Shaping a minibinder against an FeS cluster biogenesis domain

The target is an FeS cluster biogenesis domain-containing protein from unclassified Elusimicrobiota, and this sequence may be one domain of it: MRTFVTPGYLKALSEHSIDSPALYAPGSKALNILSKGGDPSWVVGDPTVQVESGIQEDDGRTLKVPSSFSFYAVRDDHEADCSCGCGGGSVVTFMLPEEY

The binder is a 91-residue miniprotein that starts as: NDYDYDFYFYITGDEEERYSYTEGSPDRDLKLSEEQRRALRGPLELVIPILIAFLEELRKENADSSVDRVVVRFHMKDGKPDFKAVEFEIN

The predicted pose of the binder on its target:
């Protein structure tokens, strides 16, 4: 599964305590969720979600995870004949909401 | 004037000090000046610790998966680097 990280997402990471595992756990969880295919195809990092509440379902395609900052992790599924030349497969992009 | 310049980090061990990398565009004879290479040092030193920490957390949550290579892509404009993307494949 091809994964992309935007400049905004990286900058957001760099603005926090980069030695803290808690900073990276939401993104790692998002990749785990999205690698399974099908729904959900969106994982939303949400700093208003309490850590003790864990992962929350928002709708049929979206899960929310506790996070230090707001982010989107979006999976796009490409067919083998996709015009992008990728040869098919899934692509996950980590981005900030303002980059969407 | 505008082109992408990539750093390919190959994961050679389980520890953060076990990375090796190559640089440049694939399949291109593209050379940076020493001044341009110095301009990239700061951005790389910022990104590398973040990548190592993220990959460590990824392994904990995704123990049956692997990442063999990470690409850090810059966009070079008038000799000044700007961060464009990090790319990797989780298998």
């Amino acid at each position: 599964m091809r994964t992309f990280v935007t400049p905004g997402y990286l900058k957001a990471l760099s603005e926090h305590s980069i030695d803290s595992p808690a900073l990276y756990a939401p993104g790692s969880k998002a990749l785990n969720i999205l690698s399974k295919g099908g729904d959900p195809s969106w994982v939303v990092g949400d700093p208003t979600v309490q850590v003790e509440s864990g992962i929350q379902e928002d709708d049929g395609r979206t899960l929310k995870v506790p996070s230090s900052f707001s982010f989107y992790a979006v999976r796009d599924d490409h067919e083998a004949d996709c015009s992008c030349g990728c040869g098919g497969g899934s692509v996950v992009t980590f981005m900030l909401p303002e980059e969407y | 004037n505008d082109y992408d310049y990539d750093f390919y980090f190959y994961i050679t061990g389980d520890e953060e000090e076990r990375y090796s990398y190559t640089e440049g565009s694939p399949d291109r004879d593209l050379k940076l000046s020493e001044e341009q290479r110095r301009a990239l040092r700061g951005p790389l030193e910022l990104v590398i610790p973040i990548l190592i920490a993220f990959l460590e957390e990824l392994r904990k949550e995704n123990a049956d998966s692997s990442v063999d290579r990470v690409v850090v892509r810059f966009h070079m404009k008038d000799g000044k680097p700007d961060f464009k993307a990090v790319e990797f494949e989780i298998n």

The site combines the target's opening strand, Met1 to Val5, with a largely helical surface from Pro7 to Asn32. The binder's fourth strand pairs with that strand, while its first helix, including Ile50 through Glu61, lies across the helical surface. All structures and binding outcomes here are computed, not measured. Each mutant is compared with the parent, the best design so far.

Q: Judge p.Phe54Gln + p.Ala85Met + p.Glu87Trp: does predicted binding drop?

A: No, it holds about steady, and the parent stays. Binder Phe54 rests against target Tyr24 and Gly27, whereas Gln54 hydrogen-bonds to Ser28 and the Tyr24 backbone. On the binder's strand, Met85 reaches target Phe4 and Trp87 covers Arg2 and Phe4. Binder residues 57 and 62 each lose a hydrogen bond to target Ser28, so gains and losses may cancel.

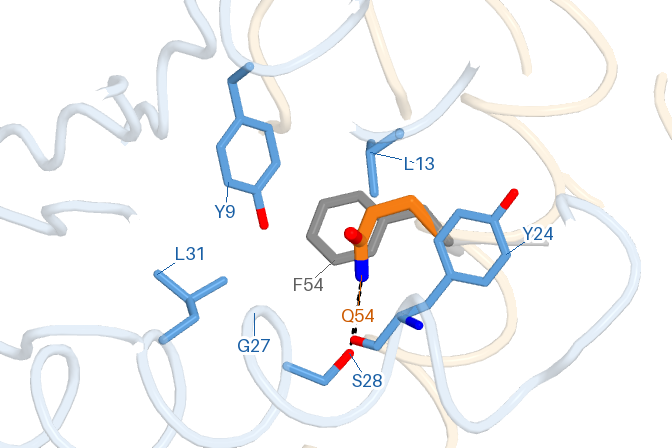
Binder p.Phe54Gln near target Tyr24, Gly27 and Ser28, with the old side chain gray, the new one orange and target residues blue. The close-ups each come from a single predicted structure, whose polar contacts are dashed; the discussion ignores those that don't recur across predictions.

Q: Is p.Ser65Leu + p.Phe83His + p.Lys84Val expected to improve, impair or maintain binding?

A: It likely improves it, and this mutant becomes the parent. Binder His83 keeps phenylalanine's contact with target Pro7 but gives up Leu10. Val84 grazes target Thr6, Pro7 and Leu10, and the loop's Leu65 brushes Ser35. Binder Ala85 and Ile90 gain contacts with target Pro7 and Leu31, respectively. The strand may sit better, though no single substitution can take credit.

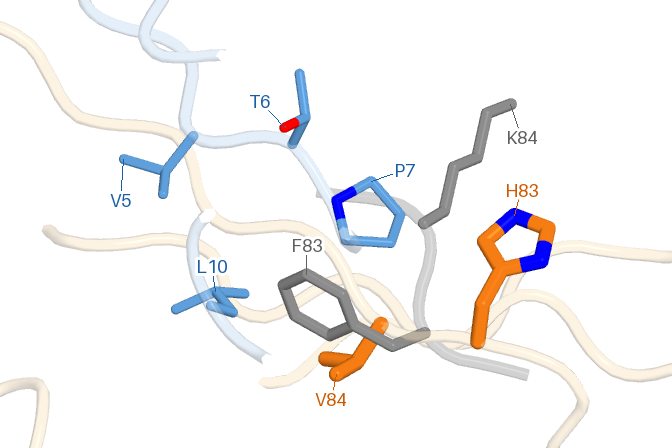
Binder p.Phe83His + p.Lys84Val beside target Thr6, Pro7 and Leu10.

Q: Does p.Leu58Tyr + p.Glu61Tyr + p.Ile90Glu reduce predicted affinity?

A: Yes, sharply. Binder Tyr58 still meets target Leu31, and Tyr61 spreads over Ala25, Ser28 and Lys29. But binder Glu90 loses isoleucine's hold on target Leu31, and residues 57 and 62 lose hydrogen bonds to Ser28. Two bulky rings may disturb the helix's fit, and a charge may suit that greasy leucine poorly.

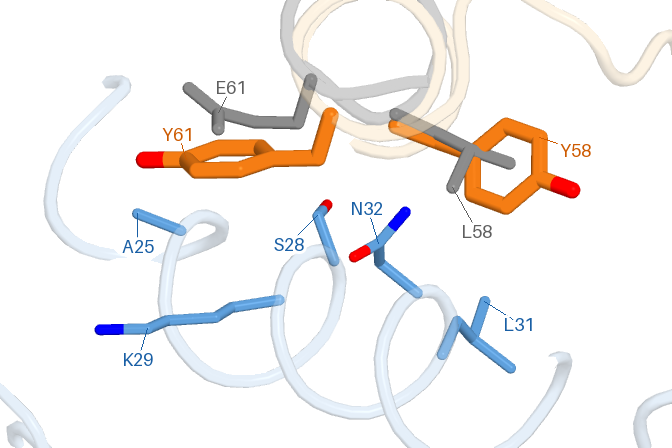
Binder p.Leu58Tyr + p.Glu61Tyr near target Ser28, Lys29 and Leu31.

Q: Does modelled binding survive p.Val86Ala + p.Phe88Leu + p.Ile90His intact?

A: Yes, and it improves, making this the new parent. Binder Ala86 and Leu88 shed side-chain packing but keep their backbone hydrogen bonds to target Val5 and Thr3. His90, like isoleucine, pairs with target Met1 and touches Leu31, and it adds packing against Met1 and a hydrogen bond to Thr3. Histidine's flat, polar ring plausibly suits this mixed patch. Smaller strand residues may also let the helix settle, since binder Phe54 now reaches target Phe94.

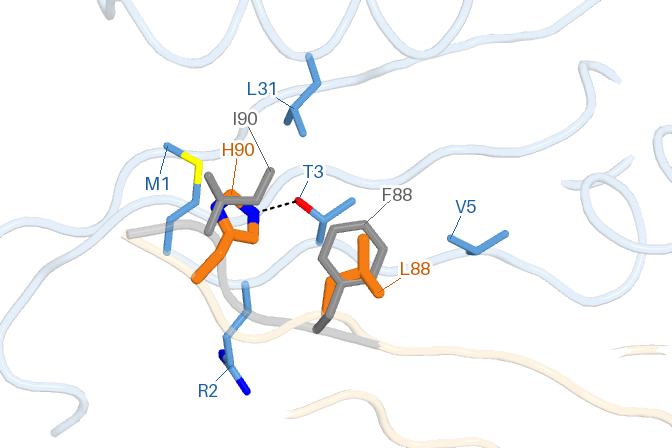
Binder p.Phe88Leu + p.Ile90His beside target Met1, Thr3 and Leu31.

Q: Consider p.Ile50Val + p.Ala53Gly + p.His83Leu: does predicted binding fall?

A: Yes, steeply. Binder Val50 retains isoleucine's contacts with target Leu13, Ser14 and Ile18, and Leu83 still meets Pro7. Gly53, lacking alanine's methyl group, only skims target Tyr24. Glycine also tends to destabilize helices, which may add to the cost.

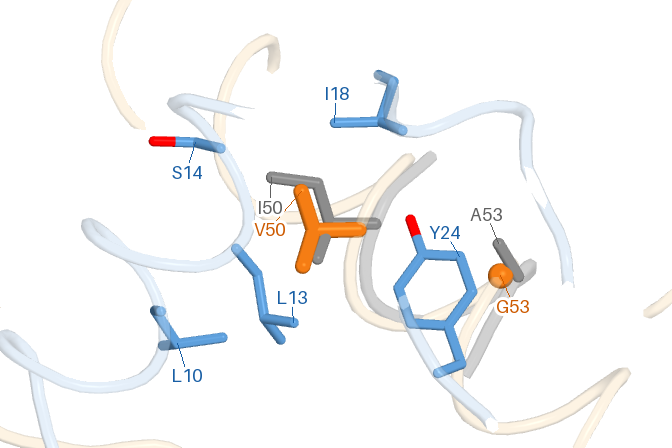
Binder p.Ile50Val + p.Ala53Gly near target Leu13, Ile18 and Tyr24.

Q: Should p.Ser25Glu + p.Ile50Val + p.Glu57Ala improve, impair or maintain modelled binding?

A: It likely impairs it. Binder position 25 makes no lasting target contact either way. Val50, one carbon shorter than isoleucine, loses target Ile18, while Ala57 loses Pro21 but keeps Tyr24. Thinner coverage of this nonpolar surface is a plausible cause.

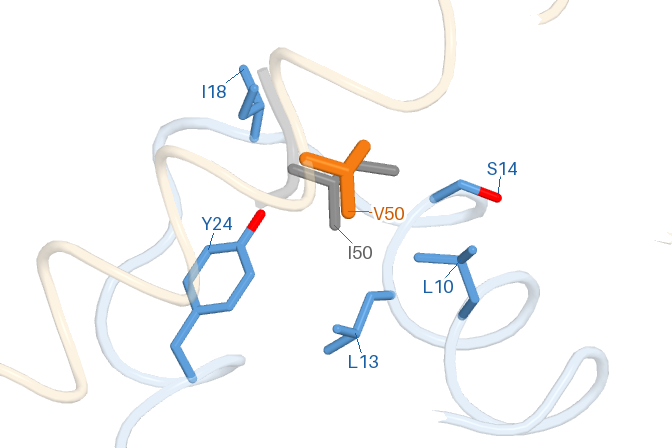
Binder p.Ile50Val near target Leu13, Ser14 and Ile18.

Q: Does p.Ala53Ser + p.Leu58Lys + p.Glu89Ala lower computed affinity?

A: Yes, greatly, and no reliable binding arrangement emerges. In the parent, binder Ala53 lies against target Tyr24, Leu58 against Ser28 and Leu31, and Glu89 only grazes Met1 and Arg2. Putting a hydroxyl and a charge at the two nonpolar helix positions may be the trouble.

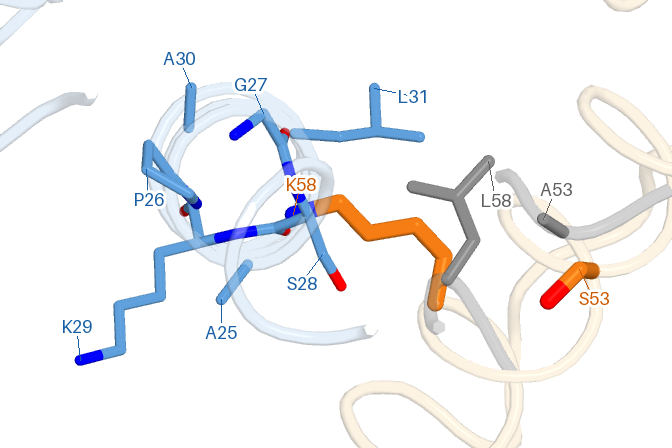
Binder p.Ala53Ser + p.Leu58Lys laid onto the parent's pose, near target Gly27, Ser28 and Leu31.

Q: Does predicted binding come through p.Ile50Val + p.His83Leu + p.Ala85Ile intact?

A: No, it weakens. Binder Val50 again loses target Ile18, Leu83 keeps Pro7, and Ile85 trades Pro7 for Phe4 and Val5. Valine now features in three weaker mutants, which suggests a cost without isolating one.

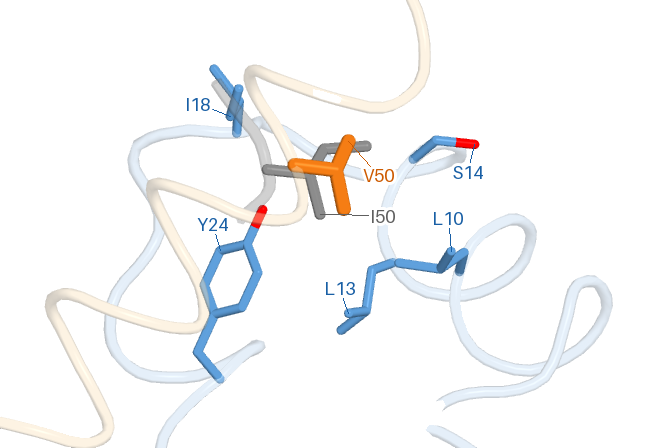
Binder p.Ile50Val with target Leu10, Leu13 and Ile18.

Q: Judge p.Glu61Val + p.Ala86Pro + p.Asn91Glu: is binding expected to drop?

A: Yes, heavily, leaving the binder's placement uncertain. The parent's Glu61 contacts target Ser28 and Asn32, Asn91 brushes Met1, and Ala86 pairs with Val5 through the backbone. Proline has no amide hydrogen to donate, so it probably disrupts that pairing.

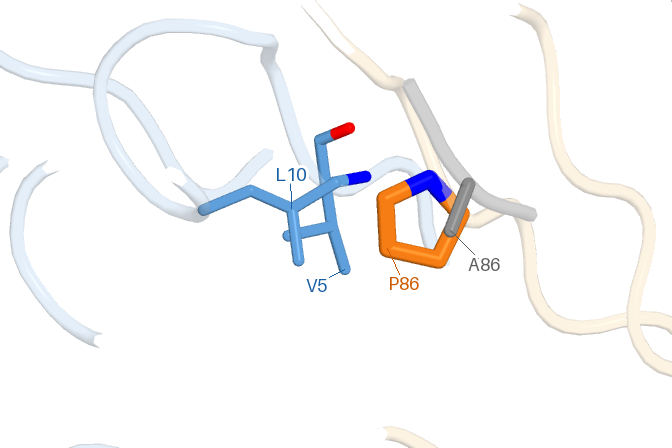
Binder p.Ala86Pro laid onto the parent's pose, beside target Val5 and Leu10.

Q: Will p.Tyr21Ile + p.Asn62Asp + p.Arg69Gln improve, impair or maintain predicted binding?

A: It likely impairs it. Binder positions 21 and 69 have no regular contact with the target. Asn62, in a binder loop, hydrogen-bonds to target Asn32, whereas Asp62 hardly reaches it. Aspartate's side chain cannot donate a hydrogen bond and adds a charge, either of which could matter.

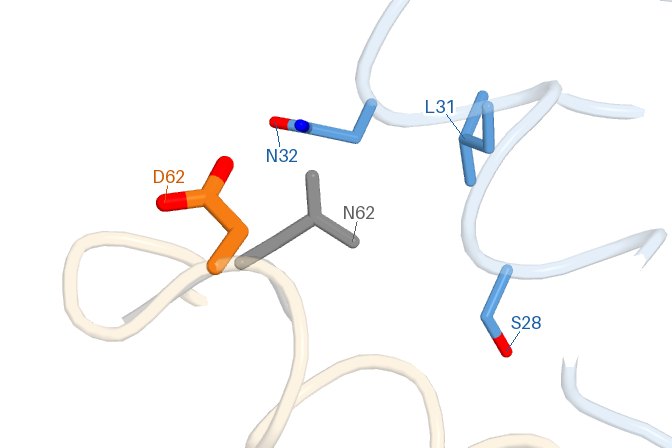
Binder p.Asn62Asp near target Ser28 and Asn32.

Q: Does p.Glu57Ala + p.Asp82Ser + p.Glu87Val reduce modelled affinity?

A: No, it stays much the same, and the parent is kept. Binder Ala57 holds target Tyr24 but loses Pro21 and the Ser28 hydrogen bond. Val87 adds target Arg2 to its Phe4 contact, position 82 stays out of contact, and binder Glu61 gains a salt bridge to target Lys29. Glu57 thus looks dispensable here, casting more suspicion on Val50 in the earlier Ala57 mutant.

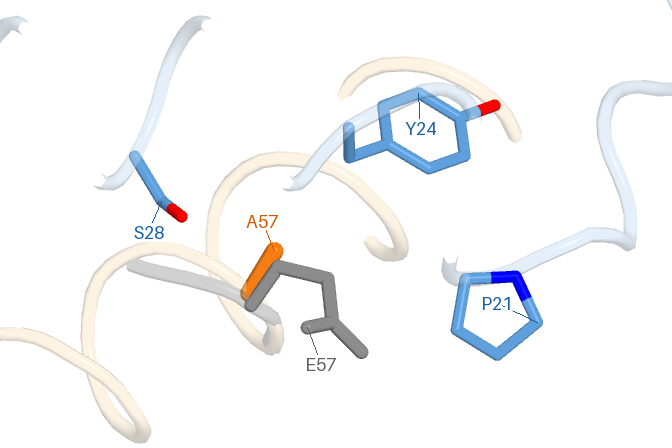
Binder p.Glu57Ala beside target Pro21, Tyr24 and Ser28.

Q: Does computed binding survive p.Ile50Val + p.Ala85Asn + p.Glu87Asn intact?

A: No, it weakens greatly. Binder Val50 loses target Ile18 and Asn85 loosens from Pro7, while Asn87 keeps Phe4. Binder His90 also loses target Leu31 and its pairing with Met1. Asparagine is a poor strand former, so two of them may fray this edge.

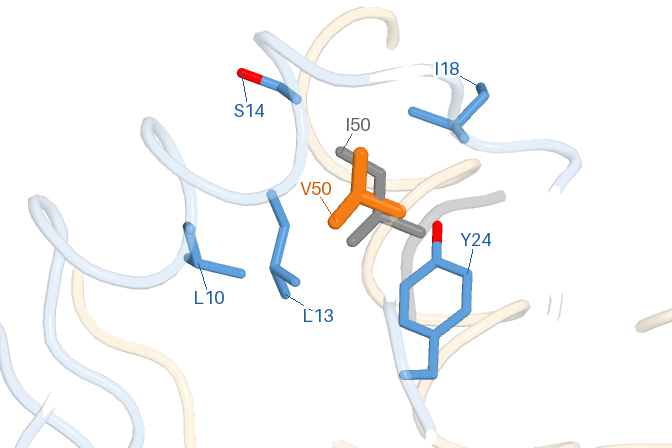
Binder p.Ile50Val facing target Leu13, Ser14 and Ile18.

Q: Take p.Ala53Met + p.Glu61Arg + p.Ala85Met: does predicted binding decline?

A: Yes, drastically, with no dependable model of the complex. Binder Met53 may crowd target Tyr24, where alanine fits, and Arg61 could bring positive charge near target Lys29. Met85 replaces an alanine touching target Pro7, but was tolerated in an earlier background, making it a weaker suspect.

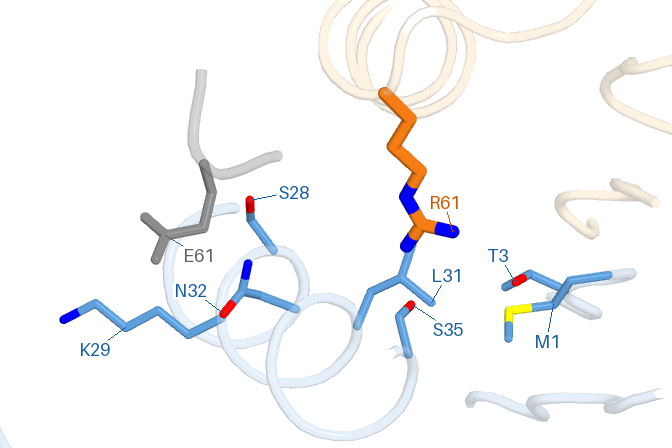
Binder p.Glu61Arg laid onto the parent's pose, near target Ser28, Lys29 and Asn32.

Q: Is p.Ile50Thr + p.Ala53Pro + p.Glu57Lys predicted to improve, impair or maintain binding?

A: It likely impairs it severely, and the docking becomes uncertain. All three sit on the binder's helix, where the parent covers target Leu13, Ile18, Pro21 and Tyr24. Threonine adds polarity, lysine reverses a charge, and proline probably kinks the helix.

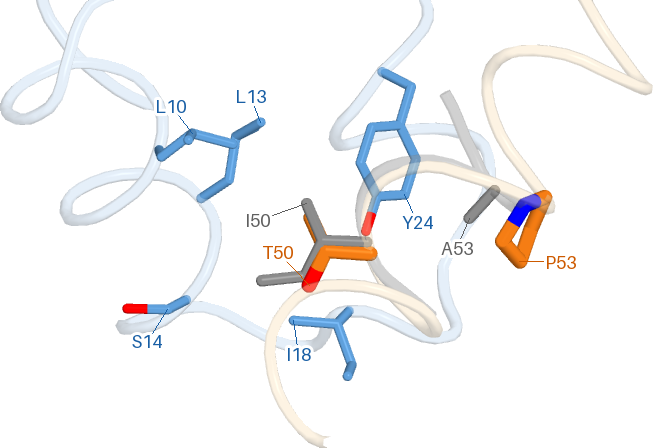
Binder p.Ile50Thr + p.Ala53Pro laid onto the parent's pose, near target Leu13, Ile18 and Tyr24.

Q: Does p.Phe54Tyr + p.Glu61Arg + p.Glu87Gln cut predicted affinity?

A: Yes, deeply, and no trustworthy placement is found. The parent's Phe54 nestles against target Tyr24, Gly27 and Phe94, perhaps leaving little room for a hydroxyl, and its Glu87 lies on Phe4. Yet both binder positions have tolerated change, while Arg61 recurs from another steep loss, so Tyr54 cannot be singled out.

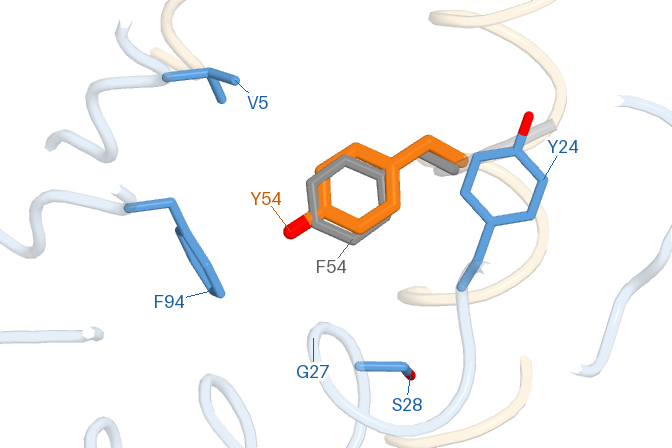
Binder p.Phe54Tyr laid onto the parent's pose, among target Tyr24, Gly27 and Phe94.

Q: Is binding expected to survive p.Ile50Leu + p.Asn62Asp + p.Asp82Ser intact?

A: No, it weakens. Binder Leu50 keeps isoleucine's contacts, and Ser82 remains clear of the target. Asp62 again forfeits the hydrogen bond to target Asn32, as binder Glu57 loses its bond to Ser28. The repeat points toward Asp62, although leucine's different shape could contribute.

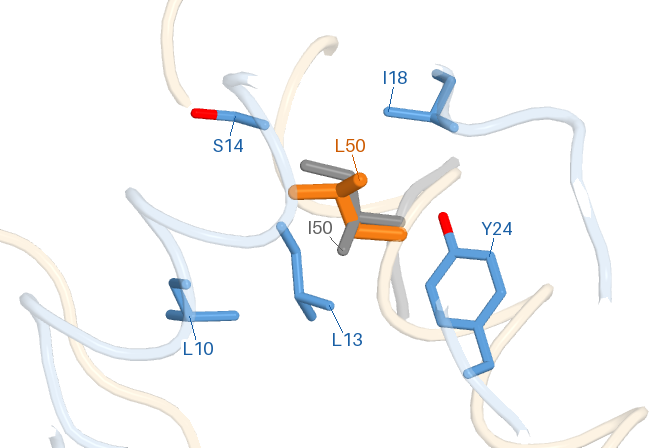
Binder p.Ile50Leu near target Leu13, Ser14 and Ile18.

Q: Judge p.Glu57His + p.Glu89Ile + p.His90Asn: does modelled binding drop?

A: Yes, a long way. Binder His57 keeps target Tyr24 and trades Pro21 and Ser28 for Ala25, while Ile89 loses a faint touch on Met1 and Arg2. Asn90 merely brushes target Met1, giving up the backbone pairing, the Thr3 hydrogen bond and the Leu31 contact. Losing that anchor is the likeliest cause.

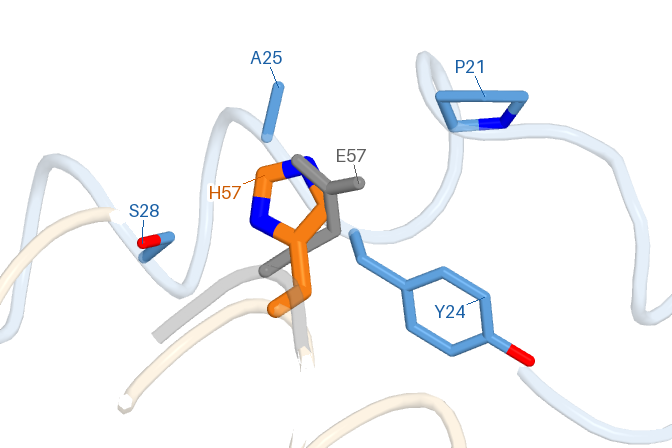
Binder p.Glu57His beside target Pro21, Tyr24 and Ala25.

Q: Would p.Ile50Met + p.Val84Phe + p.Ala85Leu improve, impair or maintain computed binding?

A: It likely impairs it greatly. Binder Met50 gains target Leu10 but leaves Leu13 and Ile18. Phe84 settles on target Pro7, which His83 loses, and Leu85 moves from Pro7 to Phe4 and Thr6. The added bulk may shift the strand, since binder His90 no longer pairs with target Met1.

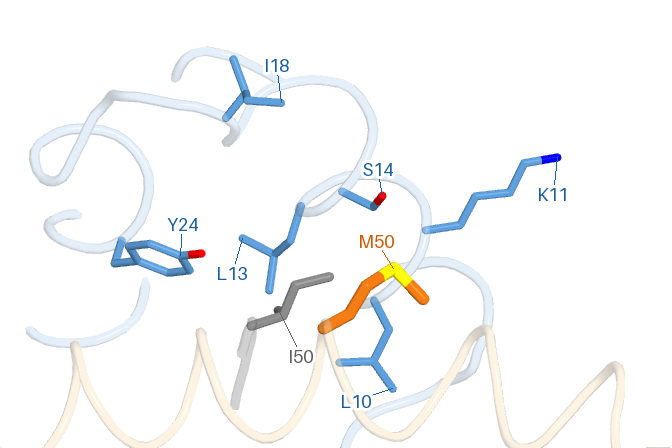
Binder p.Ile50Met near target Leu10, Leu13 and Ile18.

Q: Does p.Leu58Arg + p.Val84Ile + p.Glu87Asp reduce predicted affinity?

A: Yes, by a wide margin, and the binder docks differently. Its Arg58 abandons target Ser28 and Leu31 and just grazes Ser35. Binder Ile84 touches target Leu10 and pairs with Val5, formerly Ala86's partner, while Asp87 swaps Phe4 for a salt bridge to Arg2. The strand appears to slip out of register, perhaps because arginine cannot fill leucine's nonpolar place.

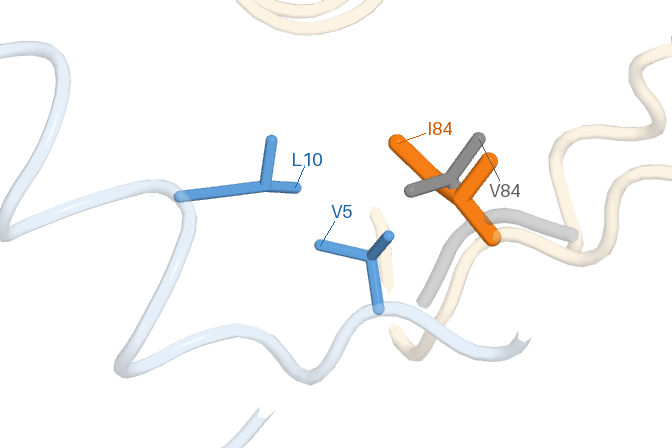
Binder p.Val84Ile near target Val5 and Leu10, with the parent laid onto the new pose.

The best design carries p.Ser65Leu + p.Phe83His + p.Lys84Val + p.Val86Ala + p.Phe88Leu + p.Ile90His. It is predicted to bind far better than the start, with a confidently modelled interface: NDYDYDFYFYITGDEEERYSYTEGSPDRDLKLSEEQRRALRGPLELVIPILIAFLEELRKENADLSVDRVVVRFHMKDGKPDHVAAELEHN

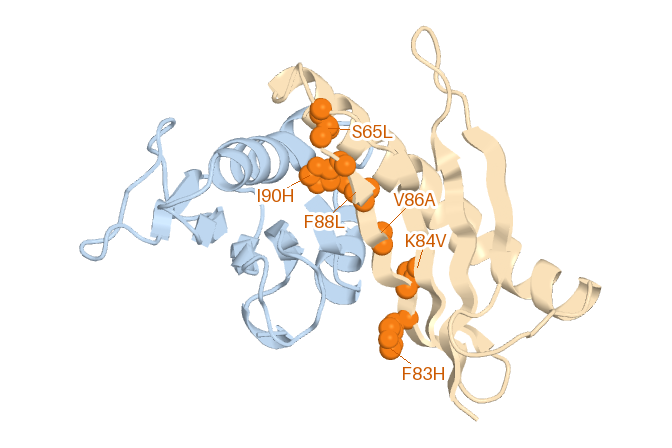
The final complex, with the target pale blue, the binder pale orange and side chains that differ from the start as orange spheres.

Because substitutions came in groups, what this target wants is inferred from patterns. The predictions favor a binder strand whose positions 86, 88 and 90 pair with target Val5, Thr3 and Met1. Alanine and leucine suffice at 86 and 88, while histidine at 90 offers both packing and a hydrogen bond. Binder His83, Val84 and Ala85 suit the area around target Pro7, and position 87 can accept tryptophan or valine over Phe4.

Along the binder's helix and adjoining loop, the predictions favor Ile50 against target Leu13 and Ile18, a small Ala53 against Tyr24, and a nonpolar Leu58 against Leu31, with Glu61 and Asn62 meeting Asn32. Binder Phe54 and Glu57 are worth keeping but look more negotiable. The predictions disfavor proline in either binding element, positive charge at binder 58 or 61, aspartate at 62, and substitutions that loosen the strand's hold on target Met1.